Student: How does a nanobody grip a site where greasy side chains, which favor burial, sit beside charged and polar ones that need water or a partner? The target is a bacterial DUF5615 domain-containing protein.

Target: MKFLLDVCAASRSLHALLVNLGHDVVSARDGFSRATDEALLAMAAQEQRVLITEDKDFGELIFVRRLPHPCVVRFVGMRIAEKVGAMRDLIAHHADAMHDSTIIVVTRERVRLRSGRGNHQGDEESTGDPRHG

Starting nanobody: QVQLVESGGGVVQPGRSLRLSCAASGFTVSSAFMGWYRQAPGKQRELVAYIIPNSDGARYADSVKGRFTISRDNSKNTMYLQMNSLKPEDTAVYYCARKGLYKGEYDYWGQGTQVTVSS

Predicted structure:
Amino acid sequence: MKFLLDVCAASRSLHALLVNLGHDVVSARDGFSRATDEALLAMAAQEQRVLITEDKDFGELIFVRRLPHPCVVRFVGMRIAEKVGAMRDLIAHHADAMHDSTIIVVTRERVRLRSGRGNHQGDEESTGDPRHG
Amino acid sequence: QVQLVESGGGVVQPGRSLRLSCAASGFTVSSAFMGWYRQAPGKQRELVAYIIPNSDGARYADSVKGRFTISRDNSKNTMYLQMNSLKPEDTAVYYCARKGLYKGEYDYWGQGTQVTVSS
């Protein structure tokens, strides 16, 4: 898969995980650290990259402003090691959702998936049990 | 009213250079997500290069990295594509675009300029 790491999510450990799994990774720290959230979302959509962030403002851009977007993964209230483990689990168990315009919100307690498209044909907010094998 | 006008296309030999220009009106190029796209006969339109708003950051398709440079001149409200070391596979109609970032915004495209690379 292809990923774009937002500055706040661009930890060395998370970057290394994705590269070691054989993924194509771009970090916003590499010349785009001053890009707005709108620009990062547009970059991710243009290059078909899963956007990794901690910033709640992407939800506003997607659900209120309805901007075009790829899959977006938002980590909430997690330490670096927890994000690395959760990212590994997401790739192992939710890869199909990551190839779609899905919004994935990850906390220590759960993984929430919802469609980010303006069409909600049977897509509903659901509470997935994190770490289903 | 948003308008984009491309110029600078032509027929050139392999290894030569061209510079494309995209004159914009109705918005400020420095604050917009802008890029160059191309479409070869029988193929889908593909990204060549883009600049993100409020930054000098640029991204390139792998096929043009190191040969093409995207830039803008804010005083002329114009975006450029410098194309060096042209190859026959660069033959296409080139379009400049302003990509919509907000609810209700369209993508805006120029009319296109033909670039033909042949011996």

Tutor: Numbering each chain sequentially, binder F33, Y50 and I52 gather around target M43, while binder Y37, Y50 and R59 supply polar partners for target Q46 and E47. All structures and binding effects here, however believable, are computed rather than measured. Each variant is compared with the parent, the best design so far.

Student: What does the binder swap I52->T do in CDR2?

Tutor: It is inferior by the score. Isoleucine rests against target F32, A35 and M43, and the variant has no reliable pose. A hydroxyl probably suits that nonpolar patch poorly.

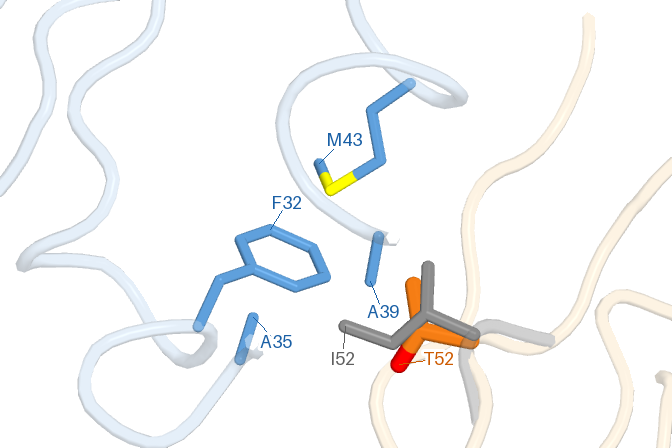
I52->T overlaid on the parent's pose, with the old side chain gray, the new one orange and target F32, A35, A39 and M43 blue. Each close-up shows one of several predicted models, with close polar atoms joined by dashes; the text counts only contacts that most of the models share.

Student: And R59->W, in the same loop?

Tutor: That variant is inferior too. Arginine lies along target V26, F32 and M43 and forms a salt bridge with E47. Tryptophan's placement is uncertain, but it cannot supply that charge.

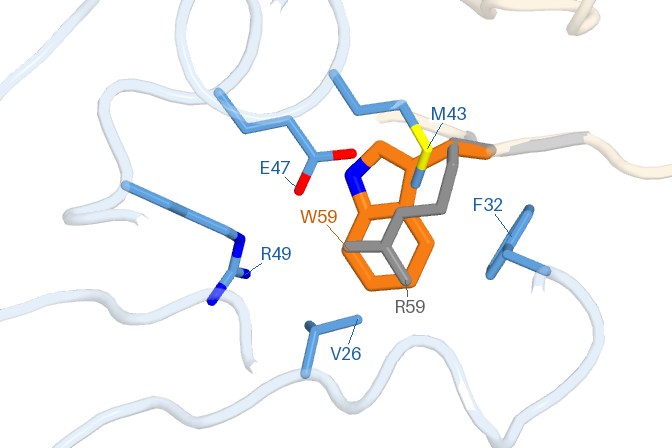
R59->W on the parent's pose, near target F32, M43 and E47.

Student: What about F33->I in CDR1?

Tutor: By the score, it is inferior. The ring covers target A42 and M43 on a helix. Isoleucine may cover them less well, though its contacts are unresolved.

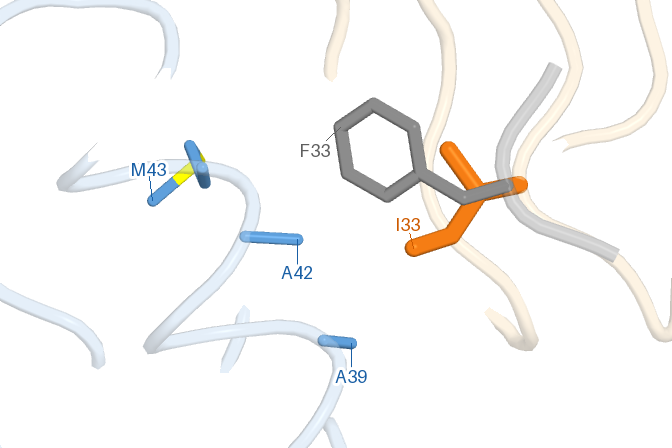
F33->I beside target A39, A42 and M43.

Student: How does Y50->H fare in CDR2?

Tutor: It comes out inferior. Tyrosine leans on target M43, Q46 and E47 and hydrogen-bonds to E47. No trustworthy pose emerges for histidine, which may be too short to do both jobs.

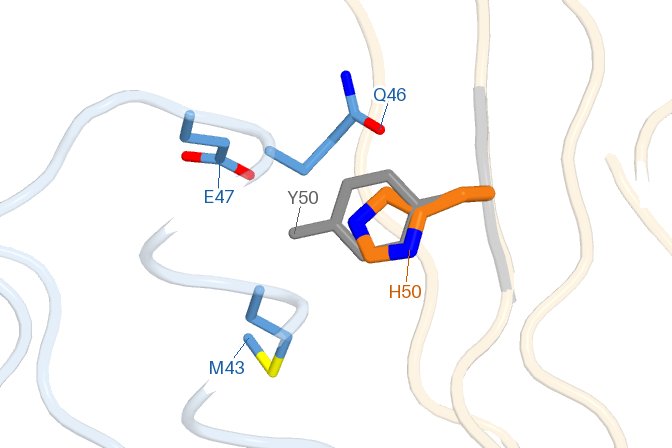
Y50->H on the parent's pose, with target M43, Q46 and E47.

Student: Suppose CDR3 takes K99->I and L101->I together?

Tutor: The pair is inferior. Binder K99 only grazes target Q46, as binder L101 does target E38, A42 and L67. Such faint contacts explain little, the new ones are unknown, and neither swap can be singled out.

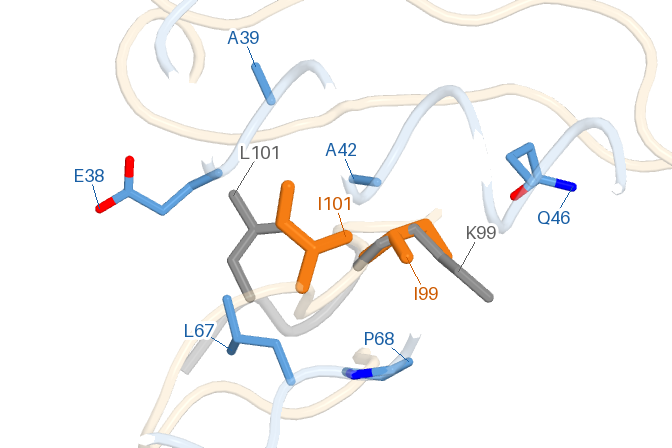
K99->I and L101->I on the parent's pose, near target E38, A42, Q46 and L67.

Student: What happens with Y50->R?

Tutor: The score marks it inferior. Arginine could in principle pair with target E47, but no dependable pose shows that. Together with histidine, it suggests that tyrosine's combination of ring and hydroxyl matters against this helix.

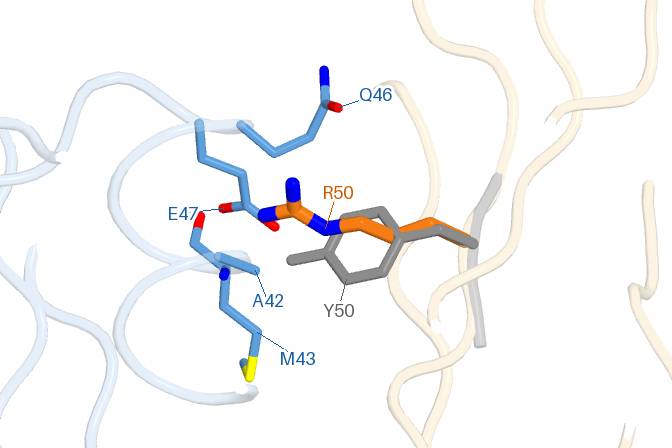
Y50->R on the parent's pose, facing target M43, Q46 and E47.

Student: And R59->G?

Tutor: Also inferior, with no clear docking arrangement. Removing the side chain relieves any repulsion from nearby target R49, but losing the packing and the bridge to target E47 apparently costs more.

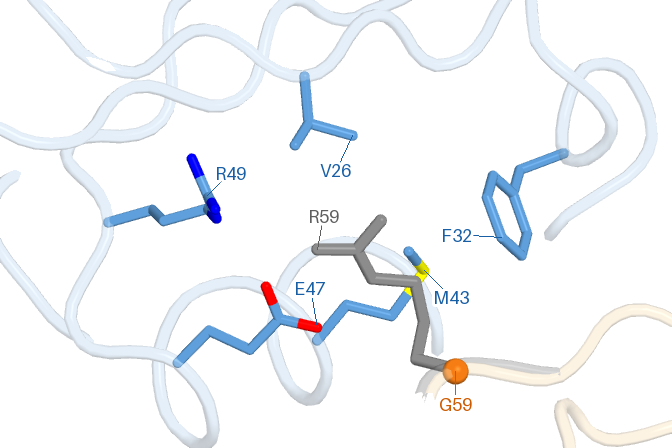
R59->G on the parent's pose, with target V26, F32, E47 and R49.

Student: What of F33->Y with G57->Y, spanning CDR1 and CDR2?

Tutor: This variant is inferior by the score. One swap adds a hydroxyl to the ring on target A42 and M43, and the other adds bulk where glycine skims target G31 and F32. The new contacts are uncertain, and either swap could be responsible.

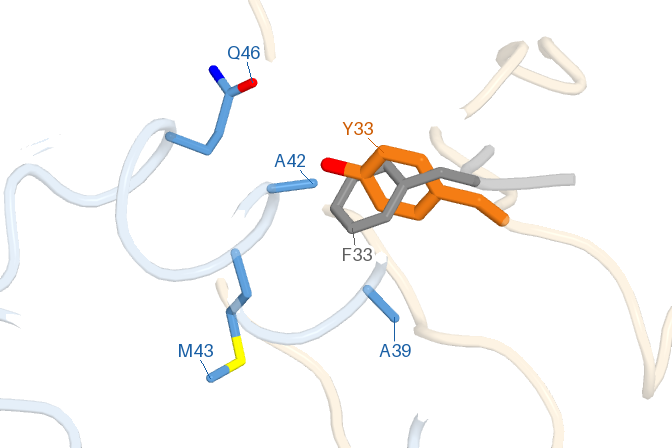
F33->Y beside target A42, M43 and Q46.

Student: How about L101->W alone?

Tutor: It is inferior, so the starting design remains the parent. Leucine just brushes target E38, A42 and L67. The larger ring may not fit there, but without a credible pose the cause stays open.

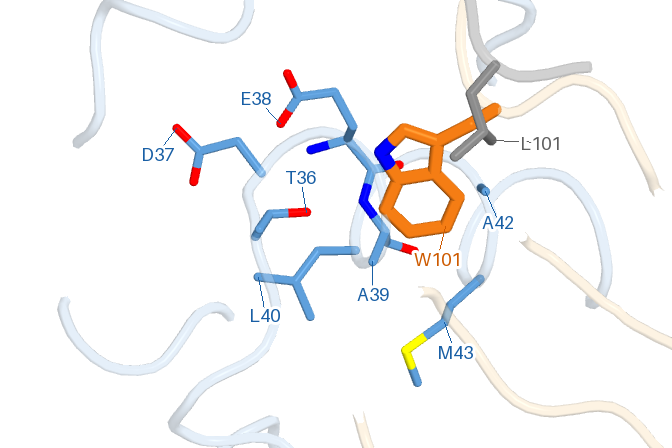
L101->W on the parent's pose, near target E38, A39 and A42.

Student: What does I52->V give?

Tutor: A variant superior by the score, which becomes the parent. Valine keeps the packing on target F32 and M43 and gives up A35, which does not itself explain a gain. Since threonine is similar in size and fares worse, nonpolar character seems important here.

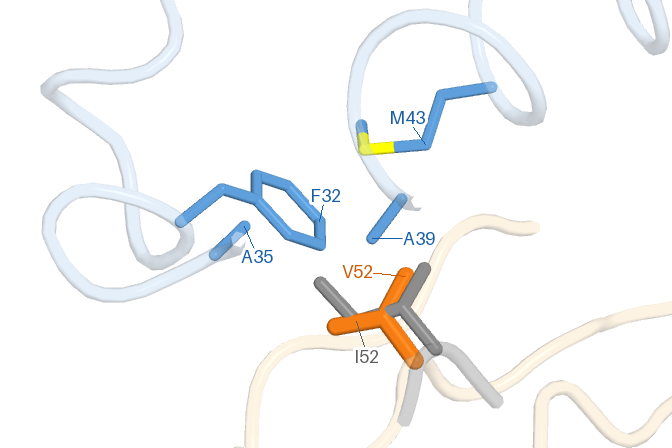
I52->V among target F32, A35, A39 and M43.

Student: On that parent, what does G57->D do?

Tutor: It is far inferior. Glycine makes only glancing contact with target G31 and F32, and aspartate cannot be placed reliably. Perhaps a side chain crowds that target loop, or CDR2 needs glycine's backbone freedom.

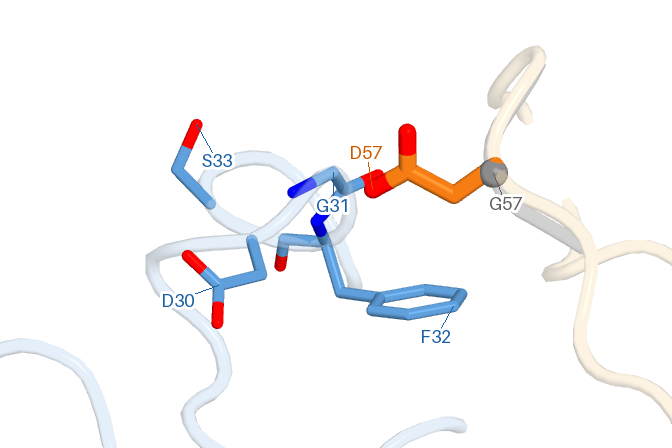
G57->D on the parent's pose, beside target D30, G31, F32 and S33.

Student: And F33->L combined with S55->G in CDR2?

Tutor: By the score, far inferior, with an unsettled pose. The swaps remove both the ring on target A42 and M43 and the serine that hydrogen-bonds to the backbone of target G31. Their effects cannot be separated.

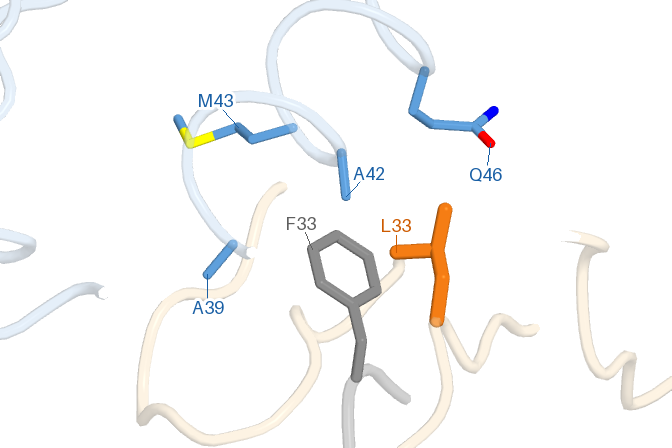
F33->L near target A42, M43 and Q46.

Student: What about G57->W with K103->E in CDR3?

Tutor: That pair is inferior by a wide margin. Tryptophan adds bulk near target G31 and F32, and glutamate replaces a lysine lying against target R65. The charge reversal looks attractive on paper, but no firm pose supports a salt bridge, and any benefit could be masked by the other swap.

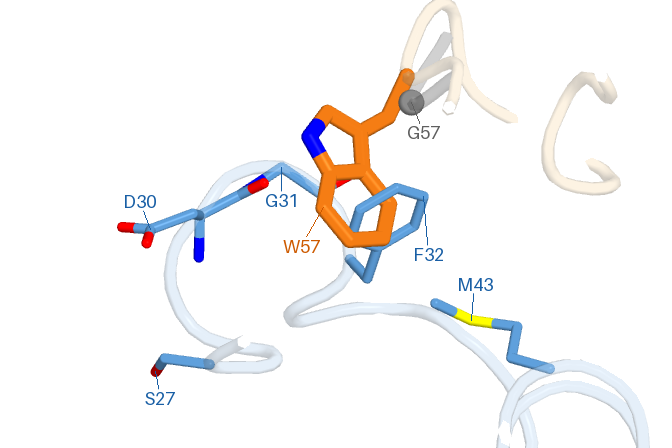
G57->W on the parent's pose, near target D30, G31 and F32.

Student: How does A58->L do in CDR2?

Tutor: It proves far inferior. Alanine hardly reaches target F32, and leucine's contacts are undetermined. The extra bulk may disturb how CDR2 sits against the target.

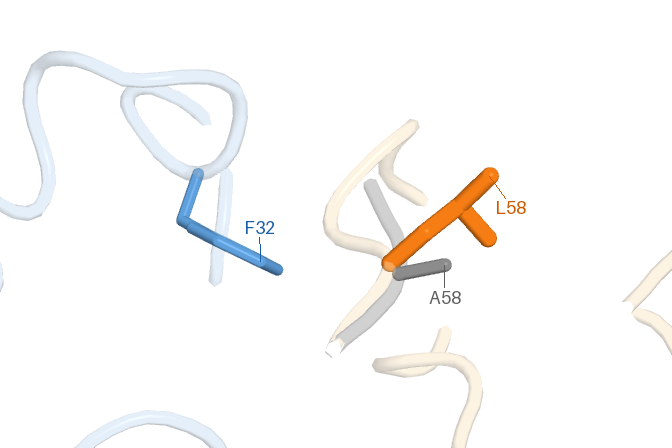
A58->L on the parent's pose, next to target F32.

Student: What comes of S55->V with G104->S in CDR3?

Tutor: The variant is superior by the score, and both swaps carry forward. Binder position 55 trades its hydrogen bond to target G31 for packing on F32, R34 and A35, while binder position 104 has no lasting contact before or after. The new packing is a plausible cause, although no variant isolates it.

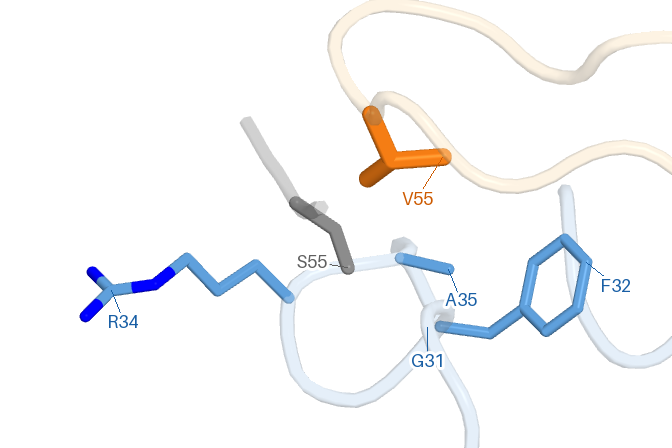
S55->V against target G31, F32, R34 and A35.

Student: And G100->P in CDR3?

Tutor: It is superior and becomes the parent. Neither residue holds a steady contact with the target, but the pose shifts. Binder G57 gains a backbone-to-backbone hydrogen bond with target G31, binder K99 hydrogen-bonds to target Q46, and binder S104 settles against target P68. Binder Y37 loses its packing on target Q46. Proline may act indirectly, by restricting the loop's shape.

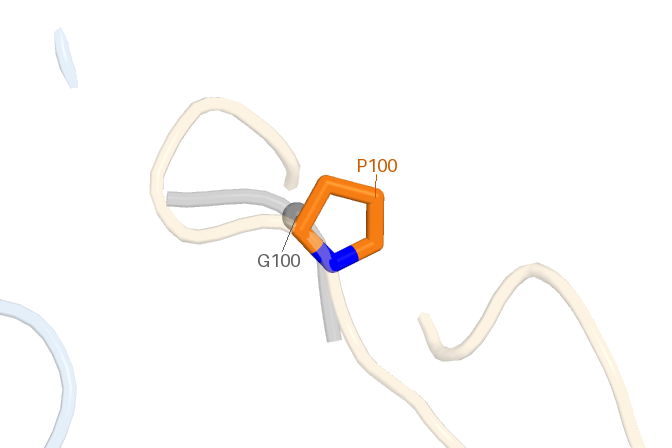
G100->P, with no target residue near enough to be drawn.

Student: What does R59->H do there?

Tutor: The score rates it far inferior. The parent's arginine still spans target V26, F32 and M43 and pairs with E47. Histidine yields no convincing pose and is shorter and mostly neutral, so like tryptophan and glycine it probably cannot combine reach with charge.

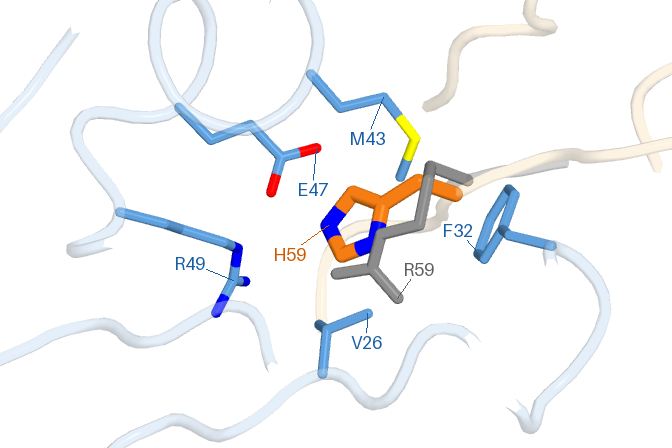
R59->H with target V26, F32, M43, E47 and R49.

Student: Which design stands highest overall?

Tutor: The one carrying I52->V, S55->V, G100->P and G104->S. It is far superior to the start by the score, though its predicted interface is only moderately certain.

Final nanobody: QVQLVESGGGVVQPGRSLRLSCAASGFTVSSAFMGWYRQAPGKQRELVAYIVPNVDGARYADSVKGRFTISRDNSKNTMYLQMNSLKPEDTAVYYCARKPLYKSEYDYWGQGTQVTVSS

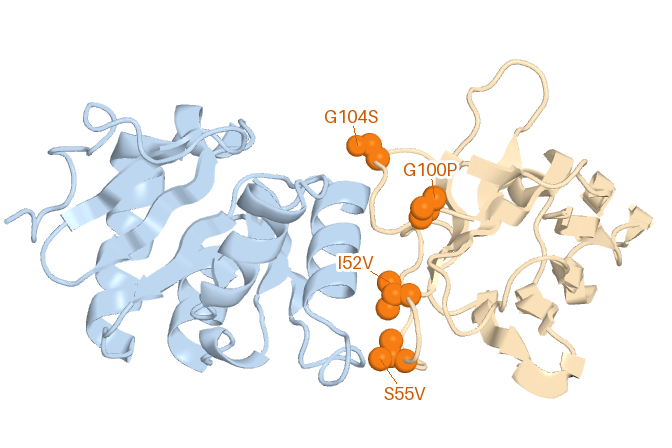
The whole final complex, with the target pale blue, the binder pale orange and side chains that differ from the start as orange spheres.

Student: So what does this target want from a binder?

Tutor: The predictions favor nonpolar cover for target F32, A42 and M43, provided by the binder's aromatic F33 and Y50 and compact V52 and V55. They also favor partners for the polar residues alongside. Target E47 takes a salt bridge from binder R59 and a hydrogen bond from binder Y50, while target Q46 takes hydrogen bonds from binder Y37, K99 and Y106. In CDR3, they favor proline at 100, with binder L101 against target E38 and binder S104 against target P68.

On the binder, they argue against replacing R59 or Y50, giving up the ring at 33, making 52 polar, or adding bulk at 58 or 101. Position 57 appears best left as glycine, its backbone meeting that of target G31.